Replacements in a nanobody against a DUF3343 protein

The target was a DUF3343 domain-containing protein from Eubacteriales.

Target sequence: MEYIITFESTSQAVQTERLLTDKGFKVRVMPLPSQINVGCGGCFRLEEQDLEGALRVLSDHQIGGIQVFQKTIVNKRTNYRLYPVNTQEEIEKDEE

Starting nanobody: QVQLVESGGGLVQPGGSLRLSCAASGFTLSTYAVNWYRQVPGQGLEWVTSISTKGYTDYADSVKGRFTVSRDNPKSTVSLQMNSLKPEDTGVYYCMAINYFNLGDKHWGQGTQVTVSS

Folding the sequences together gives this model.
Amino acid sequence: MEYIITFESTSQAVQTERLLTDKGFKVRVMPLPSQINVGCGGCFRLEEQDLEGALRVLSDHQIGGIQVFQKTIVNKRTNYRLYPVNTQEEIEKDEE
Amino acid sequence: QVQLVESGGGLVQPGGSLRLSCAASGFTLSTYAVNWYRQVPGQGLEWVTSISTKGYTDYADSVKGRFTVSRDNPKSTVSLQMNSLKPEDTGVYYCMAINYFNLGDKHWGQGTQVTVSS
């Protein structure tokens, strides 16, 4: 199972790629899939086993403004489902 | 009352072993990733190892092959087995539980001292 992390800018995506690669993650910046219509920078792909580790690295380096999508294949078609990550602002909206 | 409490630290000779425990109370640990950090006096926190909600593990290069992290969700504990300890492993070890997908929820333990010295 794979995940997509999106960024607000290409510059942020490239800086994050360097950081994660330095920590041993195998990631590469790529264009946003056409089914994802939020964010305006690049994105990268992560396997399930690396997701929480990558999120830890982002948290430790105070990298925010990201979104995470779960990539699934249903009937030989790729689907992207928003996988909410905790933020204080989004959590307060959902509770109201 | 939500708490994380580390235990199992102590003084050990180089080459020795310790087993740290991180016990949760007041919340369900099974929905949290658990990270171990350590701090040498005068320096910031250094990440040591992680175990995901699904049991995937990762280790800092400096501890790979020597440390093993595991979790016991029914007992709400995470354990860190530390083997072949070196003087540079000396520090205060903290566990931190985080749910990346709900409420921004982080819980830190108070820390346990590990000292590796002759």

All structures and binding effects here were computed rather than measured, and could be mistaken.

In trial 1, the K106R variant was predicted to bind worse than its parent, the starting design. K106, in the binder's CDR3, only grazed target S59. Arginine kept the positive charge, but the variant could not be placed reliably on the target, so the contacts did not explain the loss.

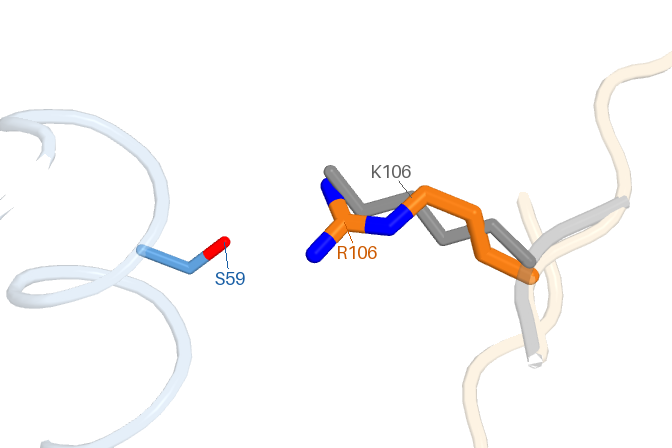
K106R overlaid on the parent's pose near target S59, with the old side chain gray, the new one orange and the target blue. Here and below, any dashes link polar atoms that lie close in one sampled model; the text follows the consensus of the predictions, so the two can differ.

In trial 2, T31R was a predicted loss for binding. T31, in CDR1, had no consistent contact with the target. The long, charged arginine left the binding geometry uncertain, and the cause was unclear.

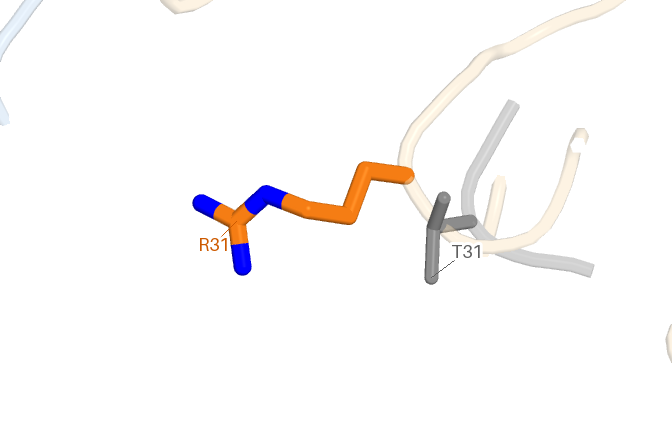
T31R, with no target residue near enough to be drawn.

In trial 3, Y100W loosened the binder's modelled hold on the target. Y100, in CDR3, lay against the target's helical residues E52, L55 and R56, and its backbone hydrogen-bonded to that of target N86. No dependable arrangement emerged with tryptophan, whose larger ring may have fitted this surface poorly.

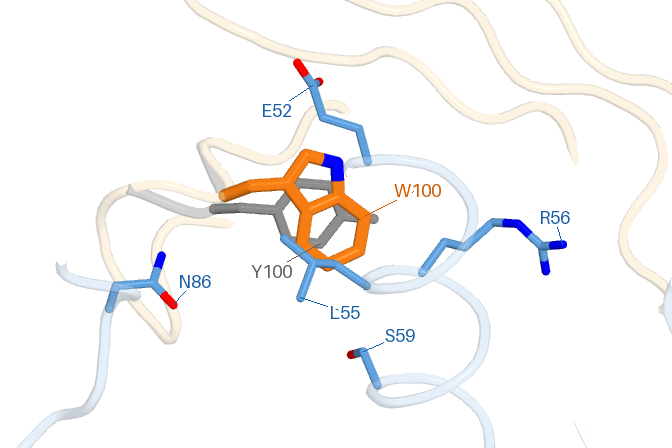
Y100W overlaid on the parent's pose, with target E52, L55, R56 and N86.

In trial 4, L103S made a stronger predicted binder, which became the parent. The CDR3 leucine had rested against target I91, whereas serine formed a backbone-to-backbone hydrogen bond with target E90. Binder Y100 gained a hydrogen bond to the backbone of target R56, and binder K106 gained one to target S59. Binder F101 exchanged its contact with target L55 for one with E52. A small polar residue may have let CDR3 settle better beside the acidic target loop.

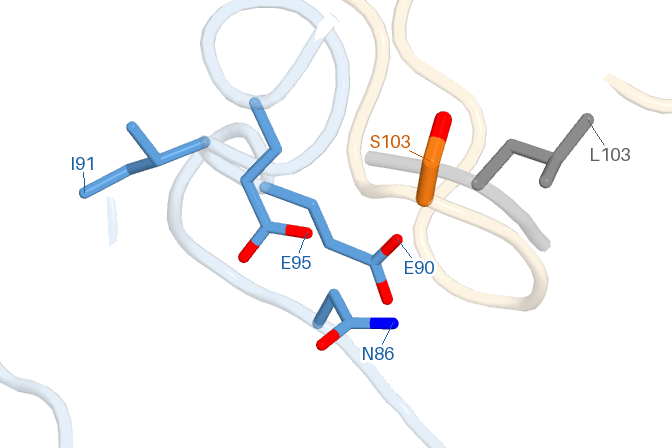
L103S with target N86, E90, I91 and E95.

In trial 5, the modelled complex carrying F101I appeared far less stable than the parent's. F101, in CDR3, sat among L51 and E52 of the target's helix and Y83 and V85 of its loop. The isoleucine variant had no well-defined placement, suggesting that hydrophobic character alone could not substitute for the broad, flat ring.

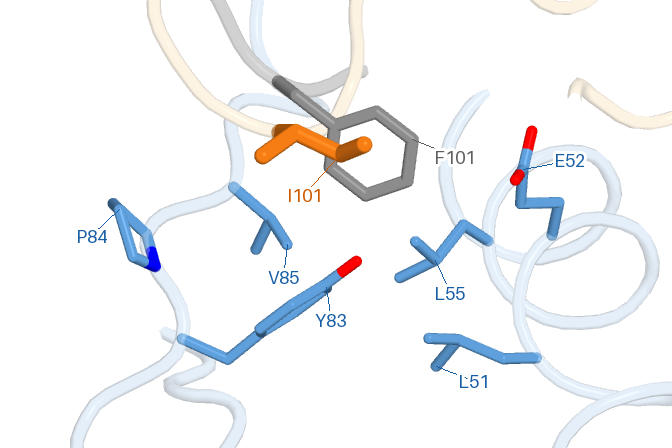
F101I with target L51, E52, L55, Y83 and V85.

In trial 6, the F101V variant was expected to lose a great deal of affinity, and its position on the target was unresolved. Valine, branched like isoleucine but smaller, probably could not span the space from target L51 and E52 to Y83 and V85.

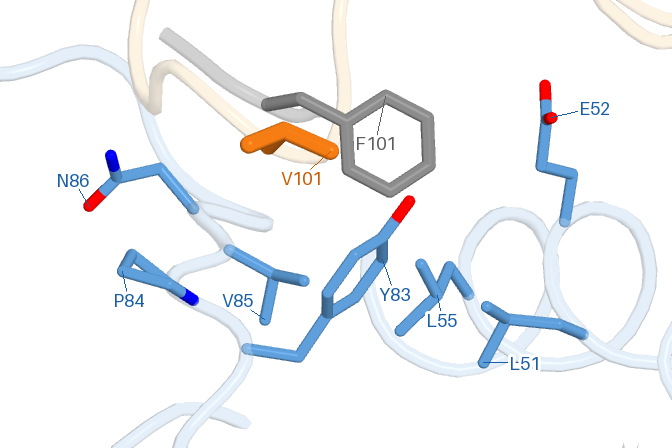
F101V overlaid on the parent's pose, with target L51, E52, Y83 and V85.

In trial 7, the Y100H variant was predicted to bind far worse. In this parent, Y100 both covered target E52, L55 and R56 and hydrogen-bonded to the R56 backbone. Histidine gave no trustworthy model of the complex. Its smaller, more polar ring probably could not do both jobs.

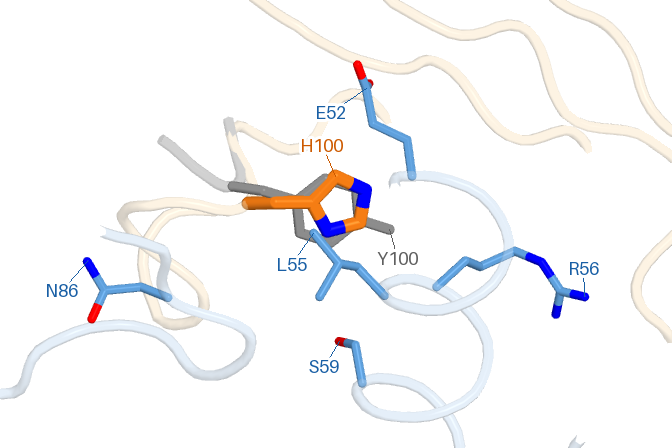
Y100H overlaid on the parent's pose, with target E52, L55, R56 and N86.

In trial 8, Y100M was a large computed loss for binding, again without a reliable placement. Methionine is flexible and hydrophobic, but lacks the ring and hydroxyl that seemed to suit tyrosine to the target helix around L55 and R56.

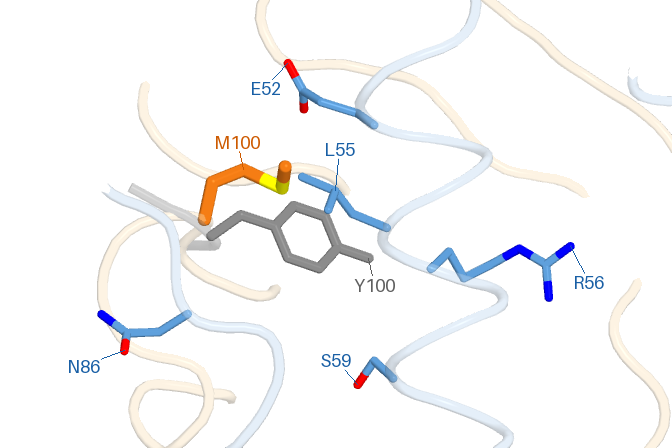
Y100M overlaid on the parent's pose, with target E52, L55, R56 and N86.

In trial 9, G104H left the predicted hold looser than the parent's. The CDR3 glycine had brushed target N86, Q88 and E89, and histidine made similarly faint contact with N86 and E90. Binder F101 regained target L55, but binder N102, S103 and K106 lost their hydrogen bonds to target N86, E90 and S59, respectively. Glycine's flexibility may have allowed a loop shape that positioned these neighbours.

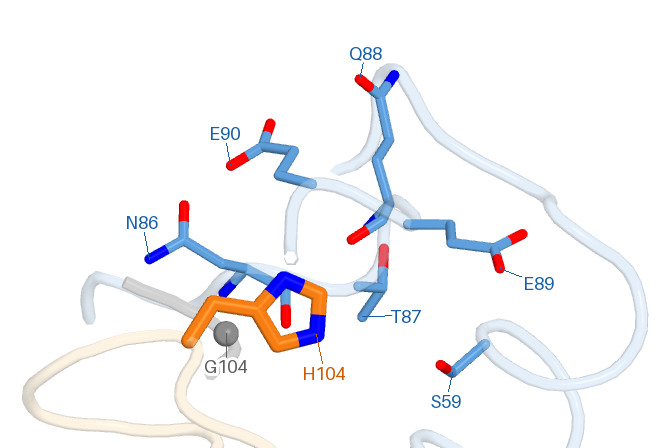
G104H with target S59, N86, Q88, E89 and E90.

In trial 10, F101H made a much weaker predicted binder than the parent. Histidine retained a flat ring, yet the variant could not be located on the target with any certainty. The largely hydrophobic patch of target L51, Y83 and V85 probably favored the larger, nonpolar phenylalanine.

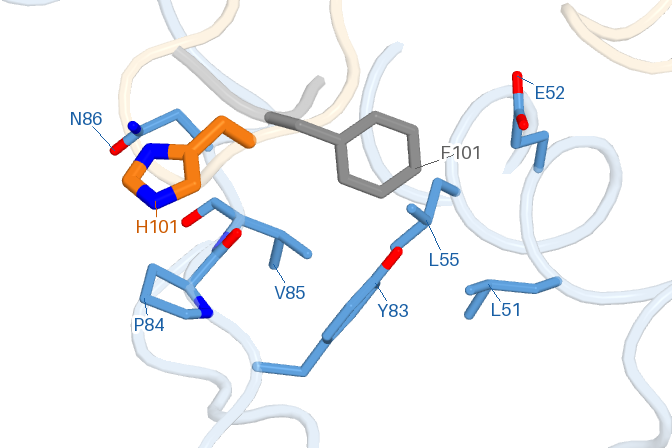
F101H overlaid on the parent's pose, with target L51, E52, Y83 and V85.

In trial 11, the complex carrying K54R was computed to be less stable than the parent's. At this CDR2 position, lysine and arginine both lay against target E48 and formed a salt bridge with it. Arginine thus added no new contact, while the backbone hydrogen bond between binder S103 and target E90 disappeared. The local contacts did not explain the decline.

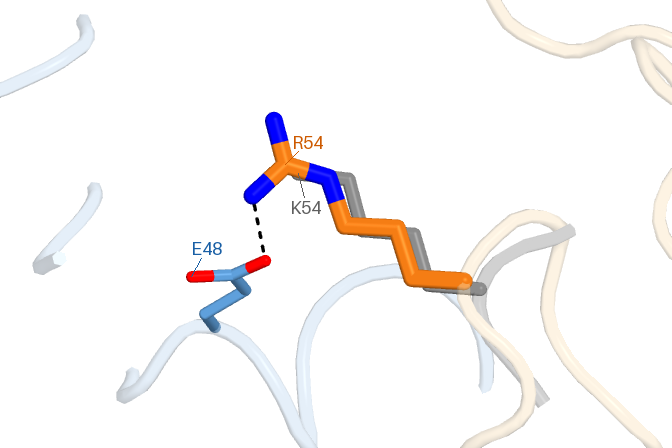
K54R with target E48.

In trial 12, the D58Y variant was predicted to gain affinity, and L103S+D58Y became the parent. D58, in CDR2, had only skimmed target F25. Tyrosine rested on target E52 and G53 and hydrogen-bonded to the backbones of target Q49 and G53. Binder F101 recovered its contact with target L55, although binder S103 lost its bond to target E90. The gain plausibly came from the new contacts along the helix, and perhaps from removing a negative charge near an acidic surface.

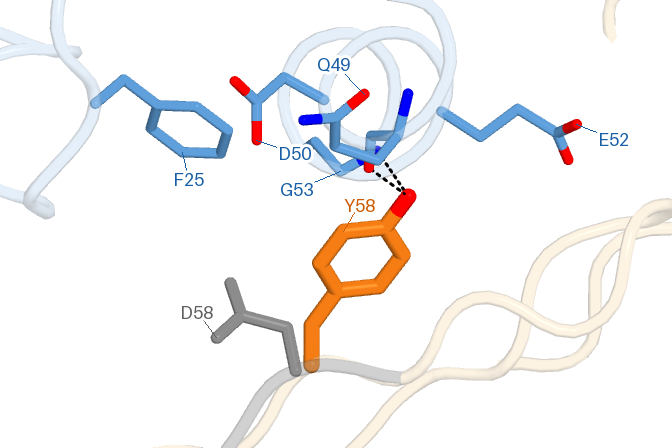
D58Y with target F25, Q49, D50, E52 and G53.

In trial 13, the Y100V variant was expected to bind far worse than the parent, and no clear binding arrangement emerged. The short, branched valine presumably could neither cover target E52, L55 and R56 as tyrosine had nor replace its hydrogen bond to the R56 backbone.

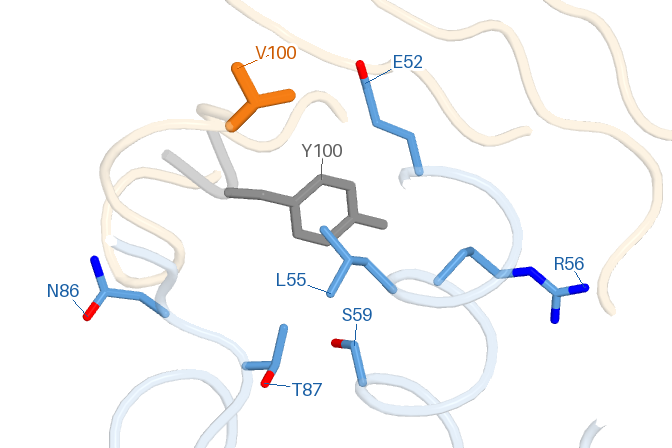
Y100V overlaid on the parent's pose, with target E52, L55, R56 and N86.

In trial 14, K106R was a predicted gain for binding and was carried forward. In this parent, the CDR3 lysine leaned on target I91. Arginine instead formed a salt bridge with target E89 and hydrogen bonds to target S59 and the backbone of target T87. Its broad guanidinium group can serve several partners at once, and here it linked the target's helix and loop. The same replacement had fared worse in trial 1, so its benefit apparently depended on L103S, D58Y or both.

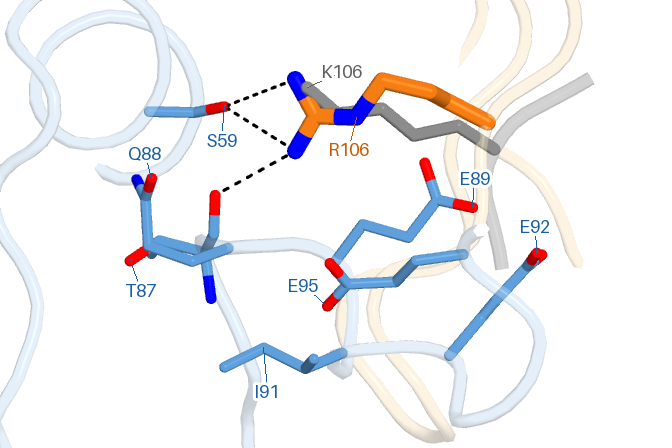
K106R with target S59, T87, E89 and I91.

In trial 15, S52Q left the modelled hold far looser than that of the new parent. S52, in CDR2, sat against target E52. Glutamine kept that contact and added a hydrogen bond to the backbone of target Q49. Binder N35 picked up contact with target R56, and binder Y58 bonded to target D50, but Y58 also lost its packing against target E52 and its bond to the G53 backbone. The longer side chain may have crowded the tyrosine out of a better position.

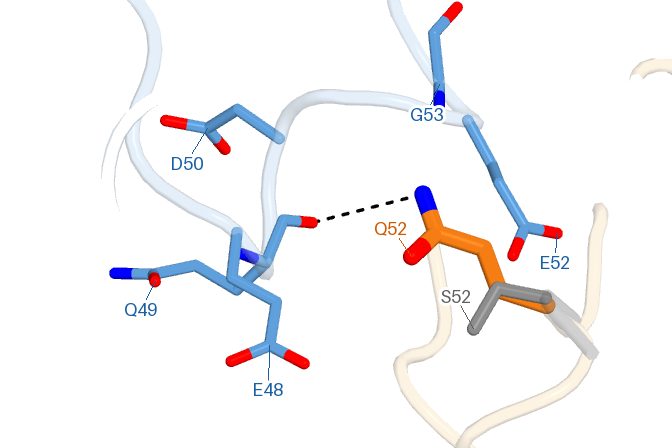
S52Q with target E48, Q49, D50, E52 and G53.

In trial 16, I98G made a far weaker predicted binder than the parent, with no dependable placement on the target. I98, near the start of CDR3, had only a glancing contact with target S59, too little to explain so large a loss. The isoleucine may have supported the loop's shape, which glycine would have left more mobile.

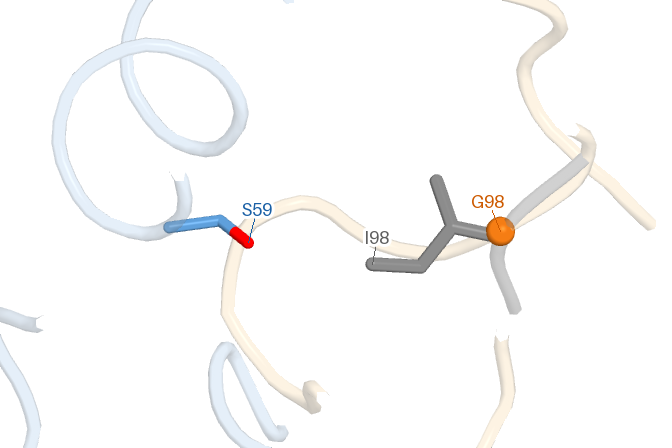
I98G overlaid on the parent's pose, with target S59.

The best design was D58Y+L103S+K106R. It was predicted to bind far better than the starting nanobody, with moderate confidence in the modelled interface.

Final sequence: QVQLVESGGGLVQPGGSLRLSCAASGFTLSTYAVNWYRQVPGQGLEWVTSISTKGYTYYADSVKGRFTVSRDNPKSTVSLQMNSLKPEDTGVYYCMAINYFNSGDRHWGQGTQVTVSS

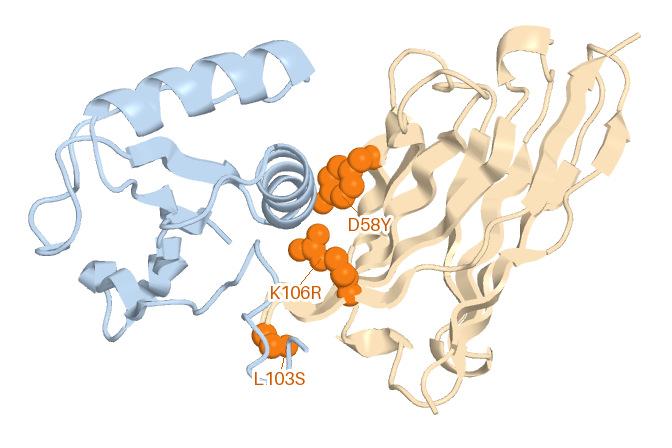
The whole final complex, with the target pale blue, the binder pale orange and the side chains of D58Y+L103S+K106R as orange spheres.

Overall, the predictions favored a binder that engaged both the target's helical stretch from E48 to D60 and its loop from Y83 to E90. In CDR3, they favored tyrosine at 100 for packing and hydrogen bonding along the helix, and phenylalanine at 101 for the hydrophobic patch between helix and loop. Small residues were preferred at 103 and 104, serine and glycine respectively. Arginine at 106 was favored once S103 and Y58 were present, reaching target S59, T87 and E89.

In CDR2, the predictions favored tyrosine at 58 against the helix, a small serine at 52 and lysine at 54 opposite target E48. Binder T53 and Y56 and framework residues Y37 and W47 also contacted the helical stretch, but were never varied. The predictions disfavored every replacement tried at binder Y100 and F101, even aromatic ones, along with added bulk at 52 or 104, arginine at 31 or 54, and removal of the I98 side chain.